# Design review: a minibinder for a Pseudomonas syringae group regulatory protein

The binder covers two exposed β-strand edges, the largely hydrophobic surface between them and an aromatic patch near the N-terminus of its target, a regulatory protein from the Pseudomonas syringae group.

Target sequence: MFAGYQRIITVLQGAGMTLDVDGVTSRPLLPSDPFAFSGDSEVSCTLLGGPIRDFNLIYAPHRYTARLHWIDVRHPQRLFSSAGIFVLFSMAEQVAISVNGQPWEILGKLDCAQVDNSGGLLEIELQSPRASRCCLIELTATGL

Starting binder, 64 residues: MSRRRSIYILRPVEVSDGDYVLEPVEPMPPEVQARALRVGAISSGQLSEEAQRRILEILERLAR

Predicted starting complex, target first:
Amino acid sequence: MFAGYQRIITVLQGAGMTLDVDGVTSRPLLPSDPFAFSGDSEVSCTLLGGPIRDFNLIYAPHRYTARLHWIDVRHPQRLFSSAGIFVLFSMAEQVAISVNGQPWEILGKLDCAQVDNSGGLLEIELQSPRASRCCLIELTATGL
Amino acid sequence: MSRRRSIYILRPVEVSDGDYVLEPVEPMPPEVQARALRVGAISSGQLSEEAQRRILEILERLAR
């Protein structure tokens, strides 16, 4: 239980799971299918077919609104974000990220890159020598 | 000498059997760390009590 926080869980590998959240059973949660729920909730997990690995984001919803997307990175691509905090989680090694034309940083397996935005628009470039499933997370300050 | 990085790398650090918390490879400046009220974690379905305590410690340290 993480009282006062929001949780987003995504299965990374395995046959999946269901979550019982305050007595309500979720849909089957398969790889790359994010599921959001309150950290105030009582949660239990039921595996659908053997061991899994999952990724949890736990954040303060009174400070941030979160957007979360799973993407594939392989060919050079460019994206823009005005989020105060930008996060890229990579399932595979060798994913490269550059922010605002700065030197490339290389992610290892299951690494995150956190980008701290002092304001304005981030220009983000991504590439990888082989296809990698990545989680792109944007945390934007809550207006009120 | 680079006081202001725009990119910080975090990696999984095992906190109990099969549970990991993503922690920065290099120290974040206090002002960056204080603004980050979030934690990334990897588990095998249900986080252990040990992992939950560790995550709460991190979140409490980051809270203002």
């Amino acid at each position: 239980m993480f009282a006062g926080y929001q949780r987003i869980i995504t299965v990374l590998q395995g046959a999946g799971m269901t979550l019982d959240v305050d007595g309500v059973t979720s849909r089957p949660l398969l790889p790359s299918d994010p599921f959001a729920f309150s950290g105030d909730s009582e949660v239990s997990c039921t595996l659908l077919g053997g061991p899994i690995r999952d990724f949890n984001l736990i954040y303060a919803p009174h400070r941030y609104t979160a957007r979360l997307h799973w993407i594939d990175v392989r060919h050079p691509q460019r994206l823009f974000s005005s989020a105060g905090i930008f996060v890229l989680f990579s399932m595979a090694e060798q994913v490269a990220i550059s922010v605002n034309g700065q030197p490339w940083e290389i992610l290892g397996k299951l690494d995150c890159a956190q980008v701290d935005n002092s304001g304005g628009l981030l220009e983000i470039e991504l590439q990888s020598p082989r296809a990698s499933r990545c989680c792109l997370i944007e945390l934007t300050a809550t207006g009120l | 000498m680079s006081r202001r990085r725009s990119i910080y790398i975090l990696r999984p650090v095992e906190v109990s059997d099969g549970d990991y918390v993503l922690e920065p490879v290099e120290p974040m400046p206090p002002e960056v760390q204080a603004r980050a009220l979030r934690v990334g974690a990897i588990s095998s379905g249900q986080l252990s009590e040990e992992a939950q305590r560790r995550i709460l410690e991190i979140l409490e340290r980051l809270a203002r």

Binder strand 1 pairs with target Cys112 and Gln114, and strand 3 with target Asp54, Asn56 and Ile58. Helix 2 lies over target Phe2 and Tyr5. All structures and binding outcomes here are computational estimates, and none has been measured. Each design mutates the baseline, the best binder so far.

## 1. L22M/R35Q/R38A

With L22M/R35Q/R38A, the modelled interface improves. Binder residue 22, on strand 2, moves from target Phe55 and Phe89 to Asp111 and Cys112. On helix 1, Gln35 gives up the salt bridge to target Asp116, while Ala38 on strand 3 touches only target Tyr59. Removing arginine's charge from beside target Leu57 and Leu139 may help, though no mutation is isolated. This design becomes the baseline.

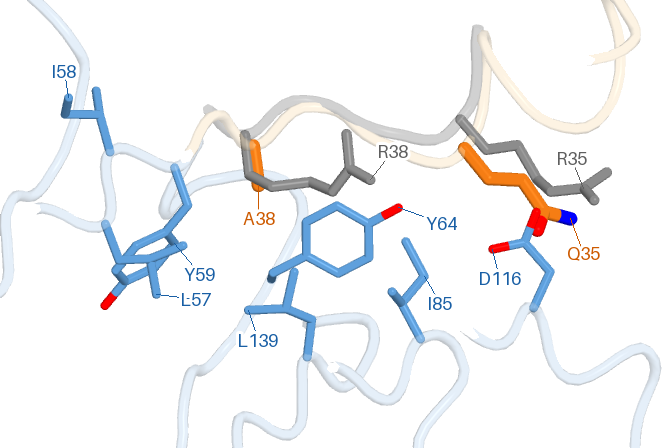
R38A and R35Q near target Leu57, Tyr59 and Asp116, with old side chains gray, new ones orange and target residues blue. These views use one predicted model apiece and draw its polar contacts as dashes; the discussion ignores those that don't recur across predictions.

## 2. Q35F/L37V/A41R

Predicted affinity falls with Q35F/L37V/A41R. The binder shifts, and its Phe35 reaches target Leu57, Val87 and Leu139. Binder positions 37 and 41 lose their backbone hydrogen bonds to target Ala60 and Asn56, and the new arginine approaches target Arg53. Lost pairing and charge repulsion probably outweigh the added packing.

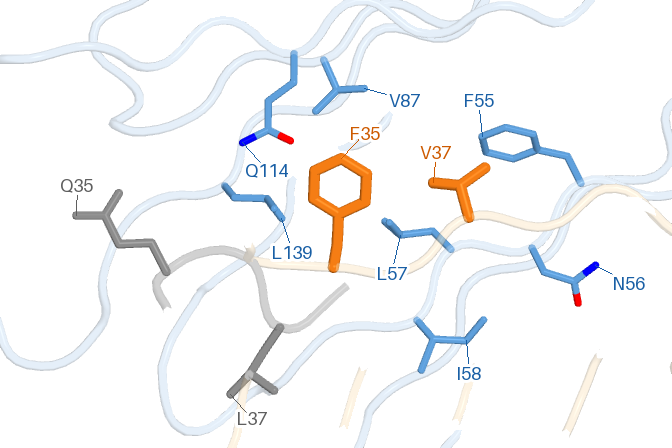
Q35F and L37V near target Phe55, Leu57 and Val87, with the old binder overlaid on the new pose.

## 3. M22L/V39S/L59P

M22L/V39S/L59P makes the modelled interface deteriorate sharply. Binder Leu22 returns to target Phe55 and Phe89, Ser39 still pairs with target Ile58, and Pro59 still touches target Tyr5. These contacts do not explain so large a drop; proline may destabilize helix 2, and serine favors strands less than valine does.

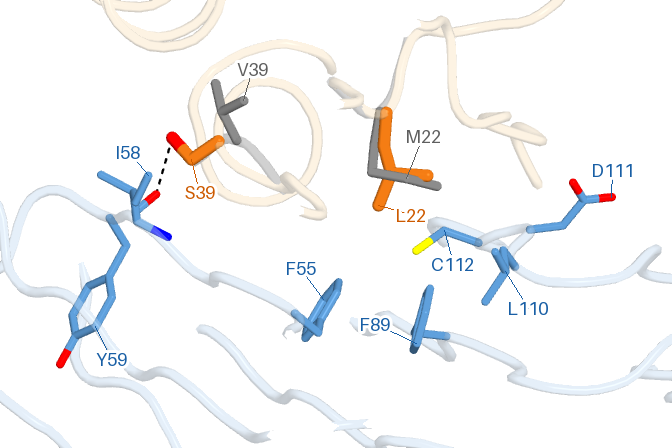
M22L and V39S with target Phe55, Ile58 and Phe89.

## 4. Y8R/L37F/S43M

Predicted affinity falls steeply for Y8R/L37F/S43M. Binder Arg8 gains a salt bridge to target Asp116, but Met43 loses all of serine's hydrogen bonds to target Asp54. Backbone bonds from binder positions 37 and 39 to target Ala60 and Ile58 also disappear, suggesting that strand 3 loosens at both ends.

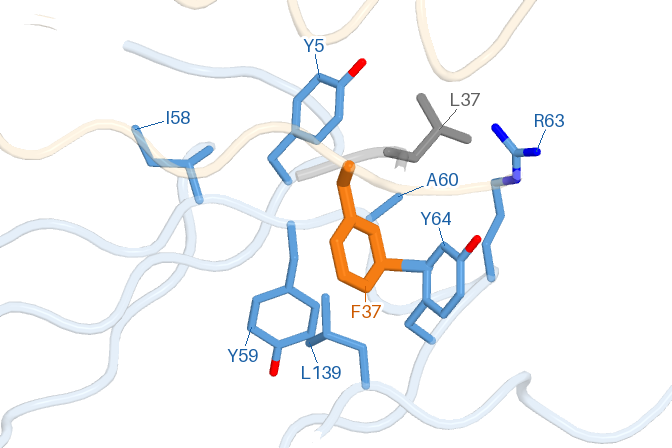
L37F among target Tyr59, Ala60 and Tyr64.

## 5. L37M/L56F

L37M/L56F leaves predicted affinity about level. Binder Met37 preserves leucine's loop contacts and adds target Tyr64, while Phe56 rests on target Phe2 as leucine does. Both substitutions seem tolerated, but neither is carried forward.

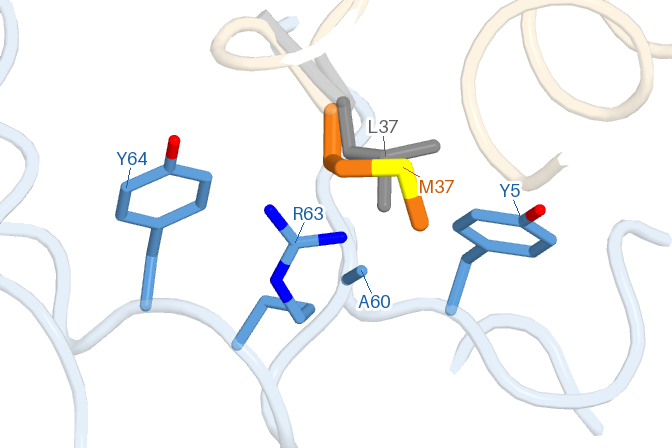
L37M beside target Ala60, Arg63 and Tyr64.

## 6. S44I/G45H

The modelled interface deteriorates with S44I/G45H. Binder loop position 44 still only grazes the target. His45 reaches target Cys45, Leu47 and Ile52, but binder positions 43 and 45 each lose a backbone hydrogen bond to target Asp54. Glycine may permit the loop shape those bonds need.

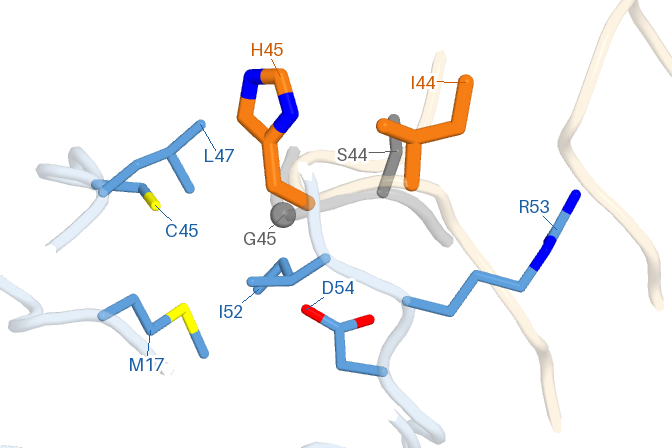
G45H and S44I near target Cys45, Ile52 and Asp54.

## 7. L37Y/G45I

L37Y/G45I lowers predicted affinity. Binder Tyr37 stays paired with target Ala60 and adds a hydrogen bond to target Arg63. Ile45 makes little contact, and the same backbone bonds to target Asp54 vanish as in design 6, making the glycine replacement the likelier cause.

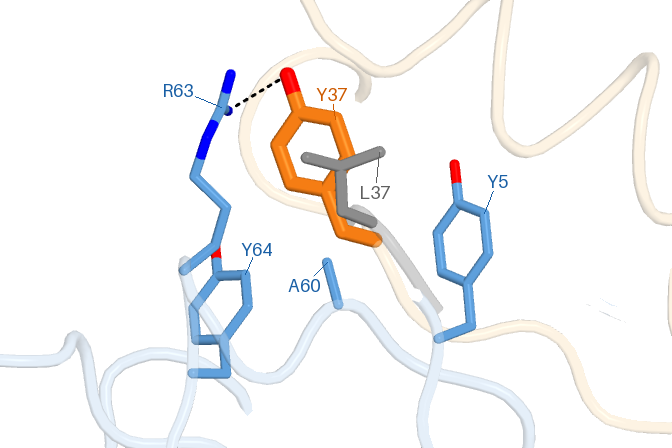
L37Y beside target Ala60, Arg63 and Tyr64.

## 8. V32L/L59I

With V32L/L59I, predicted affinity falls. Binder residue 32 remains against target Asp116 and residue 59 against target Tyr5, so the contacts offer no explanation. The β-branched isoleucine may suit helix 2 less well than leucine.

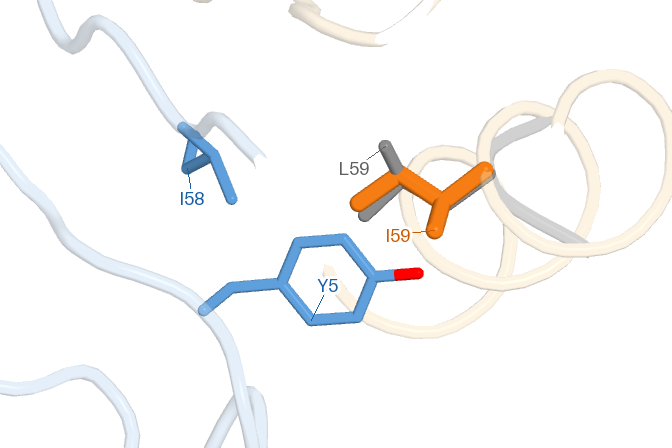
L59I with target Tyr5 and Ile58.

## 9. A38M/G45F/L47M

The modelled interface deteriorates under A38M/G45F/L47M. Packing expands: binder Met38 adds target Leu57, Gln114 and Leu139, Phe45 finds a patch around target Met17 and Val43, and Met47 adds target Asn56. However, replacing binder Gly45 again costs backbone bonds to target Asp54, which could mask a benefit elsewhere.

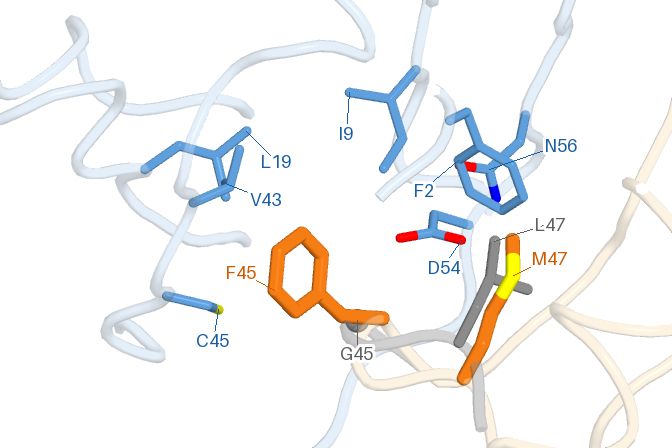
G45F and L47M near target Phe2, Val43 and Asp54.

## 10. M22W/I42A

Predicted affinity drops with M22W/I42A. Binder Trp22 contacts target Phe89 and hydrogen-bonds to the backbone of target Leu110, but Ala42 loses isoleucine's packing against both. Binder Leu37 also unpairs from target Ala60. The tryptophan apparently cannot compensate, and may itself disturb the fit.

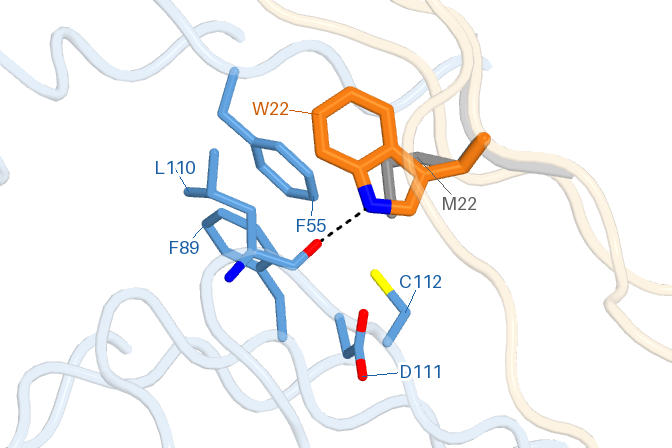
M22W among target Phe89, Leu110 and Cys112.

## 11. G40V/I55D

G40V/I55D causes the modelled interface to deteriorate. Where glycine on strand 3 makes scant contact, Val40 meets target Leu12, Arg53 and Phe89. The binder shifts and loses its backbone bond to target Ala60. On helix 2, Asp55 loses target Ile58 and places a charge beside target Phe2. Either mutation could be responsible.

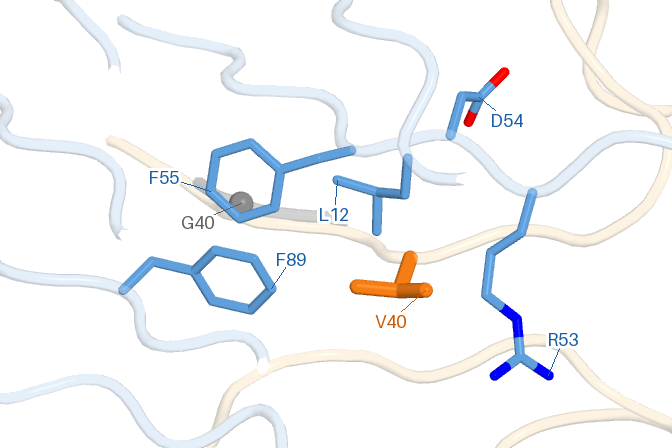
G40V near target Leu12, Arg53 and Phe89, with the old binder overlaid on the new pose.

## 12. G40W/L47Y/L56F

For G40W/L47Y/L56F, predicted affinity falls. Binder Trp40 lies against target Arg53, Phe55 and Leu110, Tyr47 hydrogen-bonds to target Asn56, and Phe56 adds target Tyr5. Meanwhile, binder Ile42 loses target Leu110 and Leu37 unpairs from target Ala60. Bulk at position 40 plausibly displaces existing contacts.

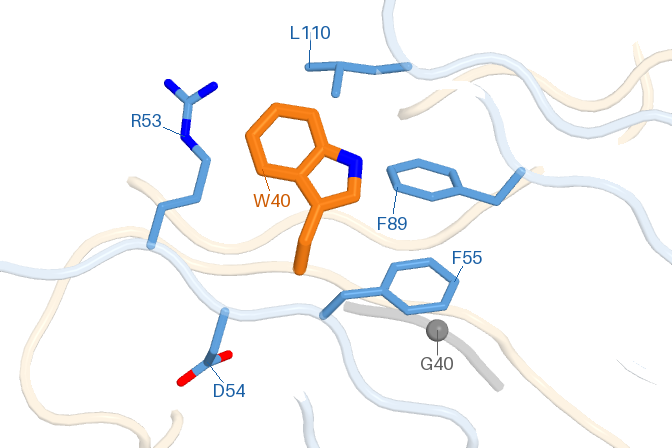
G40W near target Arg53, Phe55 and Leu110, with the old binder overlaid on the new pose.

## 13. I9M/A34V/L56F

The modelled interface deteriorates with I9M/A34V/L56F. On strand 1, Met9 trades target Asp111 for Leu107. Binder Val34 loses alanine's faint contact with target Arg63, and Phe56 adds target Met1. These small changes reveal no clear cause, although design 5 tolerates L56F.

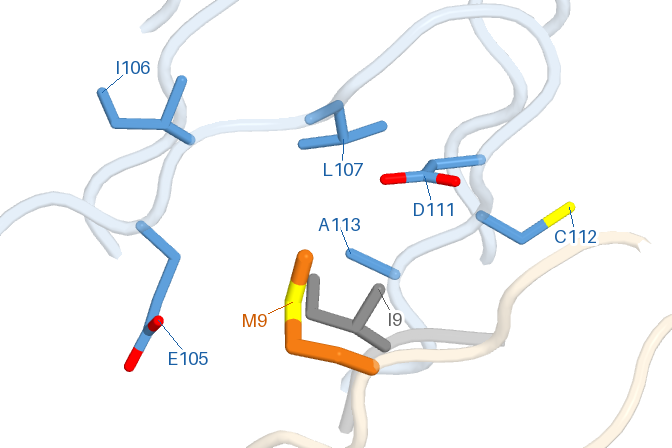
I9M among target Leu107, Asp111 and Ala113.

## 14. G40P/L59G

Predicted affinity falls sharply with G40P/L59G. Binder Pro40 gains packing against target Phe55 and Cys112, but Gly59 nearly loses target Tyr5, and Ser43 loses a backbone bond to target Asp54. Proline in a strand and glycine in a helix may both undermine the binder's structure.

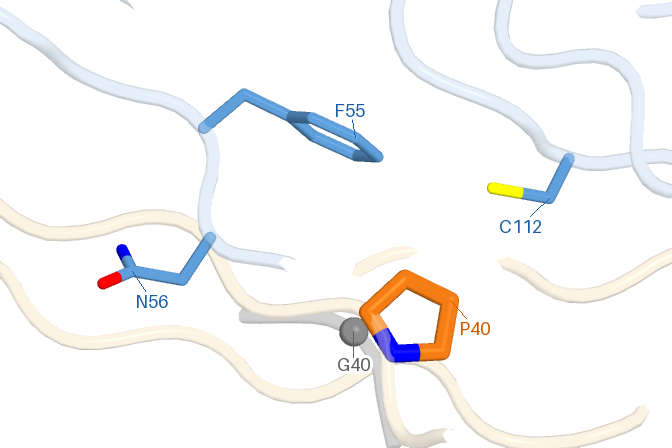
G40P beside target Phe55, Asn56 and Cys112.

## 15. Y8H/V39F

Y8H/V39F lowers predicted affinity. Both binder positions keep their backbone pairing, with target Gln114 and Ile58 respectively. His8 adds a hydrogen bond to target Asp116, while binder Ile7 loses target Ala113. The contacts leave this decline unexplained.

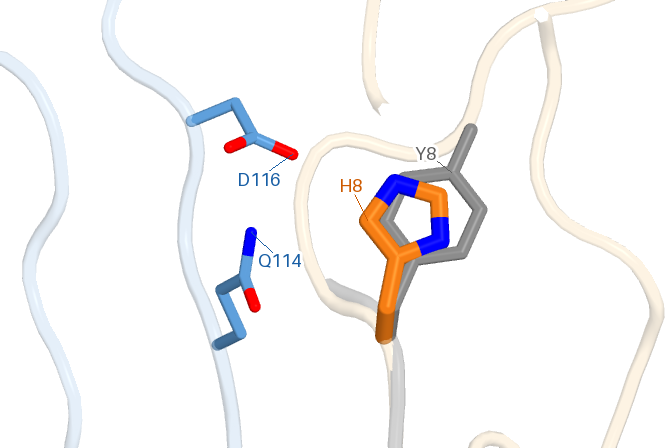
Y8H with target Gln114 and Asp116.

## 16. Y8F/I9V

The modelled interface holds steady with Y8F/I9V. Binder Phe8 still pairs with target Gln114, suggesting that the tyrosine hydroxyl is dispensable. Val9 keeps target Asp111 and exchanges target Ala113 for Leu107. The baseline stays.

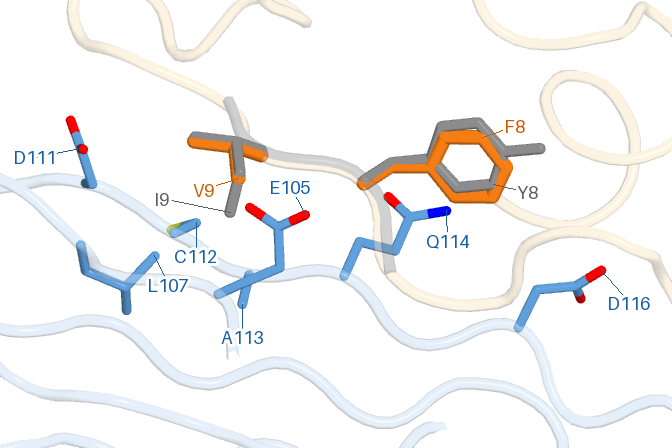
I9V and Y8F near target Leu107, Asp111 and Gln114.

## 17. Y8F/L37M/L47F

Y8F/L37M/L47F leaves predicted affinity essentially unchanged. Binder Phe8 and Met37 reproduce the old contacts, and Phe47 adds target Asn56 while staying on target Phe2. These hydrophobic swaps appear compatible with the site but are not kept.

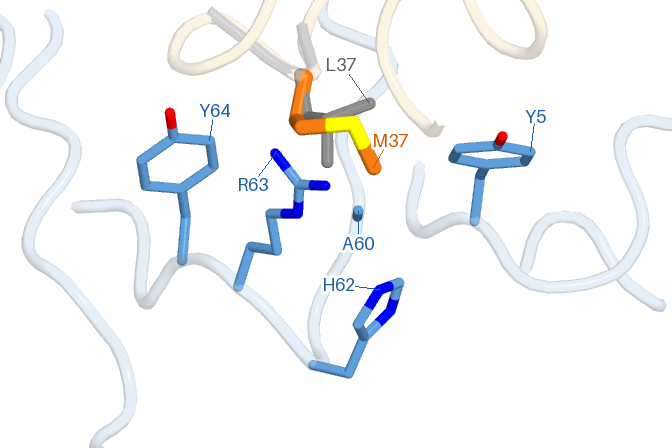
L37M near target Tyr5, Ala60 and Arg63.

## 18. S6L/I9L

With S6L/I9L, the modelled interface is about as good as before. Binder Leu6 turns serine's light contact into packing on target Asn100 and Gln102, with backbone bonds to target Gln102 and Asp116. Leu9 swaps target Asp111 for Leu107. The extra contacts bring no evident net gain, and the baseline stands.

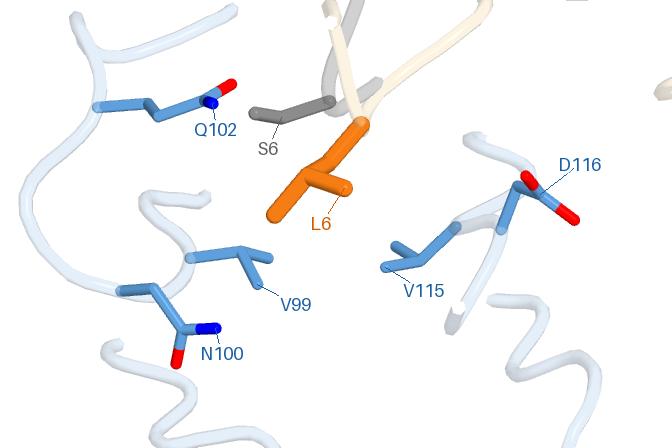
S6L beside target Asn100, Gln102 and Asp116.

## 19. Q35R/A38F

Predicted affinity rises with Q35R/A38F. Binder Arg35 restores the salt bridge to target Asp116. Where alanine reaches only target Tyr59, Phe38 also contacts target Leu57, Ile85, Val87, Gln114 and Leu139, with strand pairing intact. An uncharged ring likely suits this mostly hydrophobic pocket, although its contribution cannot be separated from the salt bridge's. Both mutations are kept.

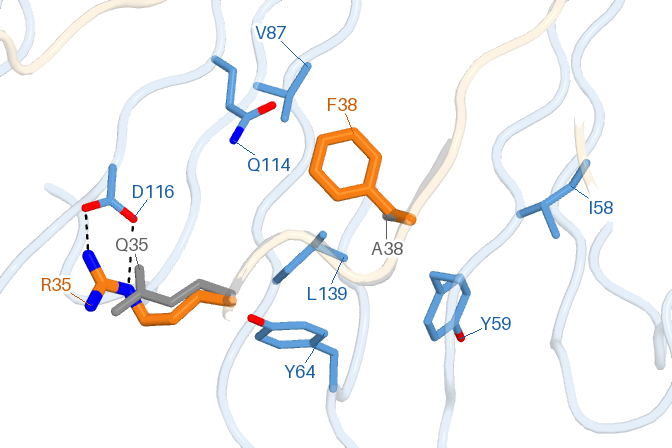
A38F and Q35R among target Tyr59, Val87, Asp116 and Leu139.

## The resulting binder

Design 19 is the best overall. It differs from the start by L22M/R38F, and its interface is confidently modelled and predicted to be far better.

Final sequence: MSRRRSIYILRPVEVSDGDYVMEPVEPMPPEVQARALFVGAISSGQLSEEAQRRILEILERLAR

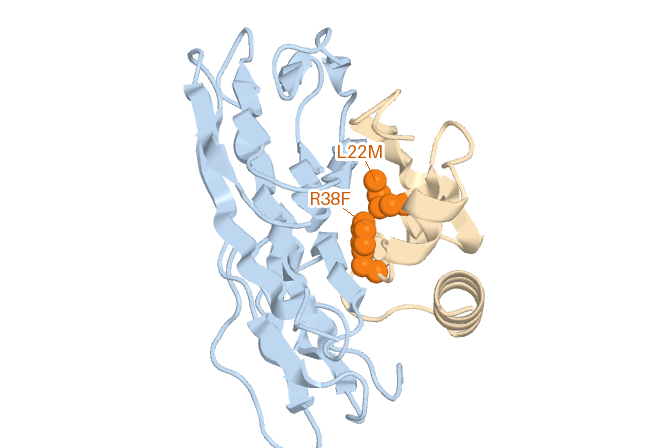
The final complex, with the target pale blue, the binder pale orange and side chains that differ from the start as orange spheres.

## What this target wants

The predictions favor intact backbone pairing on both edges: binder positions 6, 8 and 10 with target Asp116, Gln114 and Cys112, and positions 37, 39, 41 and 43 with target Ala60, Ile58, Asn56 and Asp54.

Within that frame, they favor binder Phe38 in the hydrophobic pocket together with positively charged Arg35 beside target Asp116. The best model also places flexible Met22 against target Cys112, aliphatic Ile42 against target Phe89 and Leu110, and small, polar Ser43 at target Asp54. Hydrophobic binder residues 47, 55, 56 and 59 cover target Phe2 and Tyr5. Some conservative hydrophobic swaps are tolerated at binder positions 8, 9, 37, 47 and 56.

Since the mutations come in groups, the cautions are inferences. The predictions disfavor replacing binder Gly40 or Gly45, changing Leu59 or Val39, and putting positive charge near target Arg53. Added packing does not raise predicted affinity in any design that sacrifices backbone hydrogen bonds along strand 3 or its flanking loops.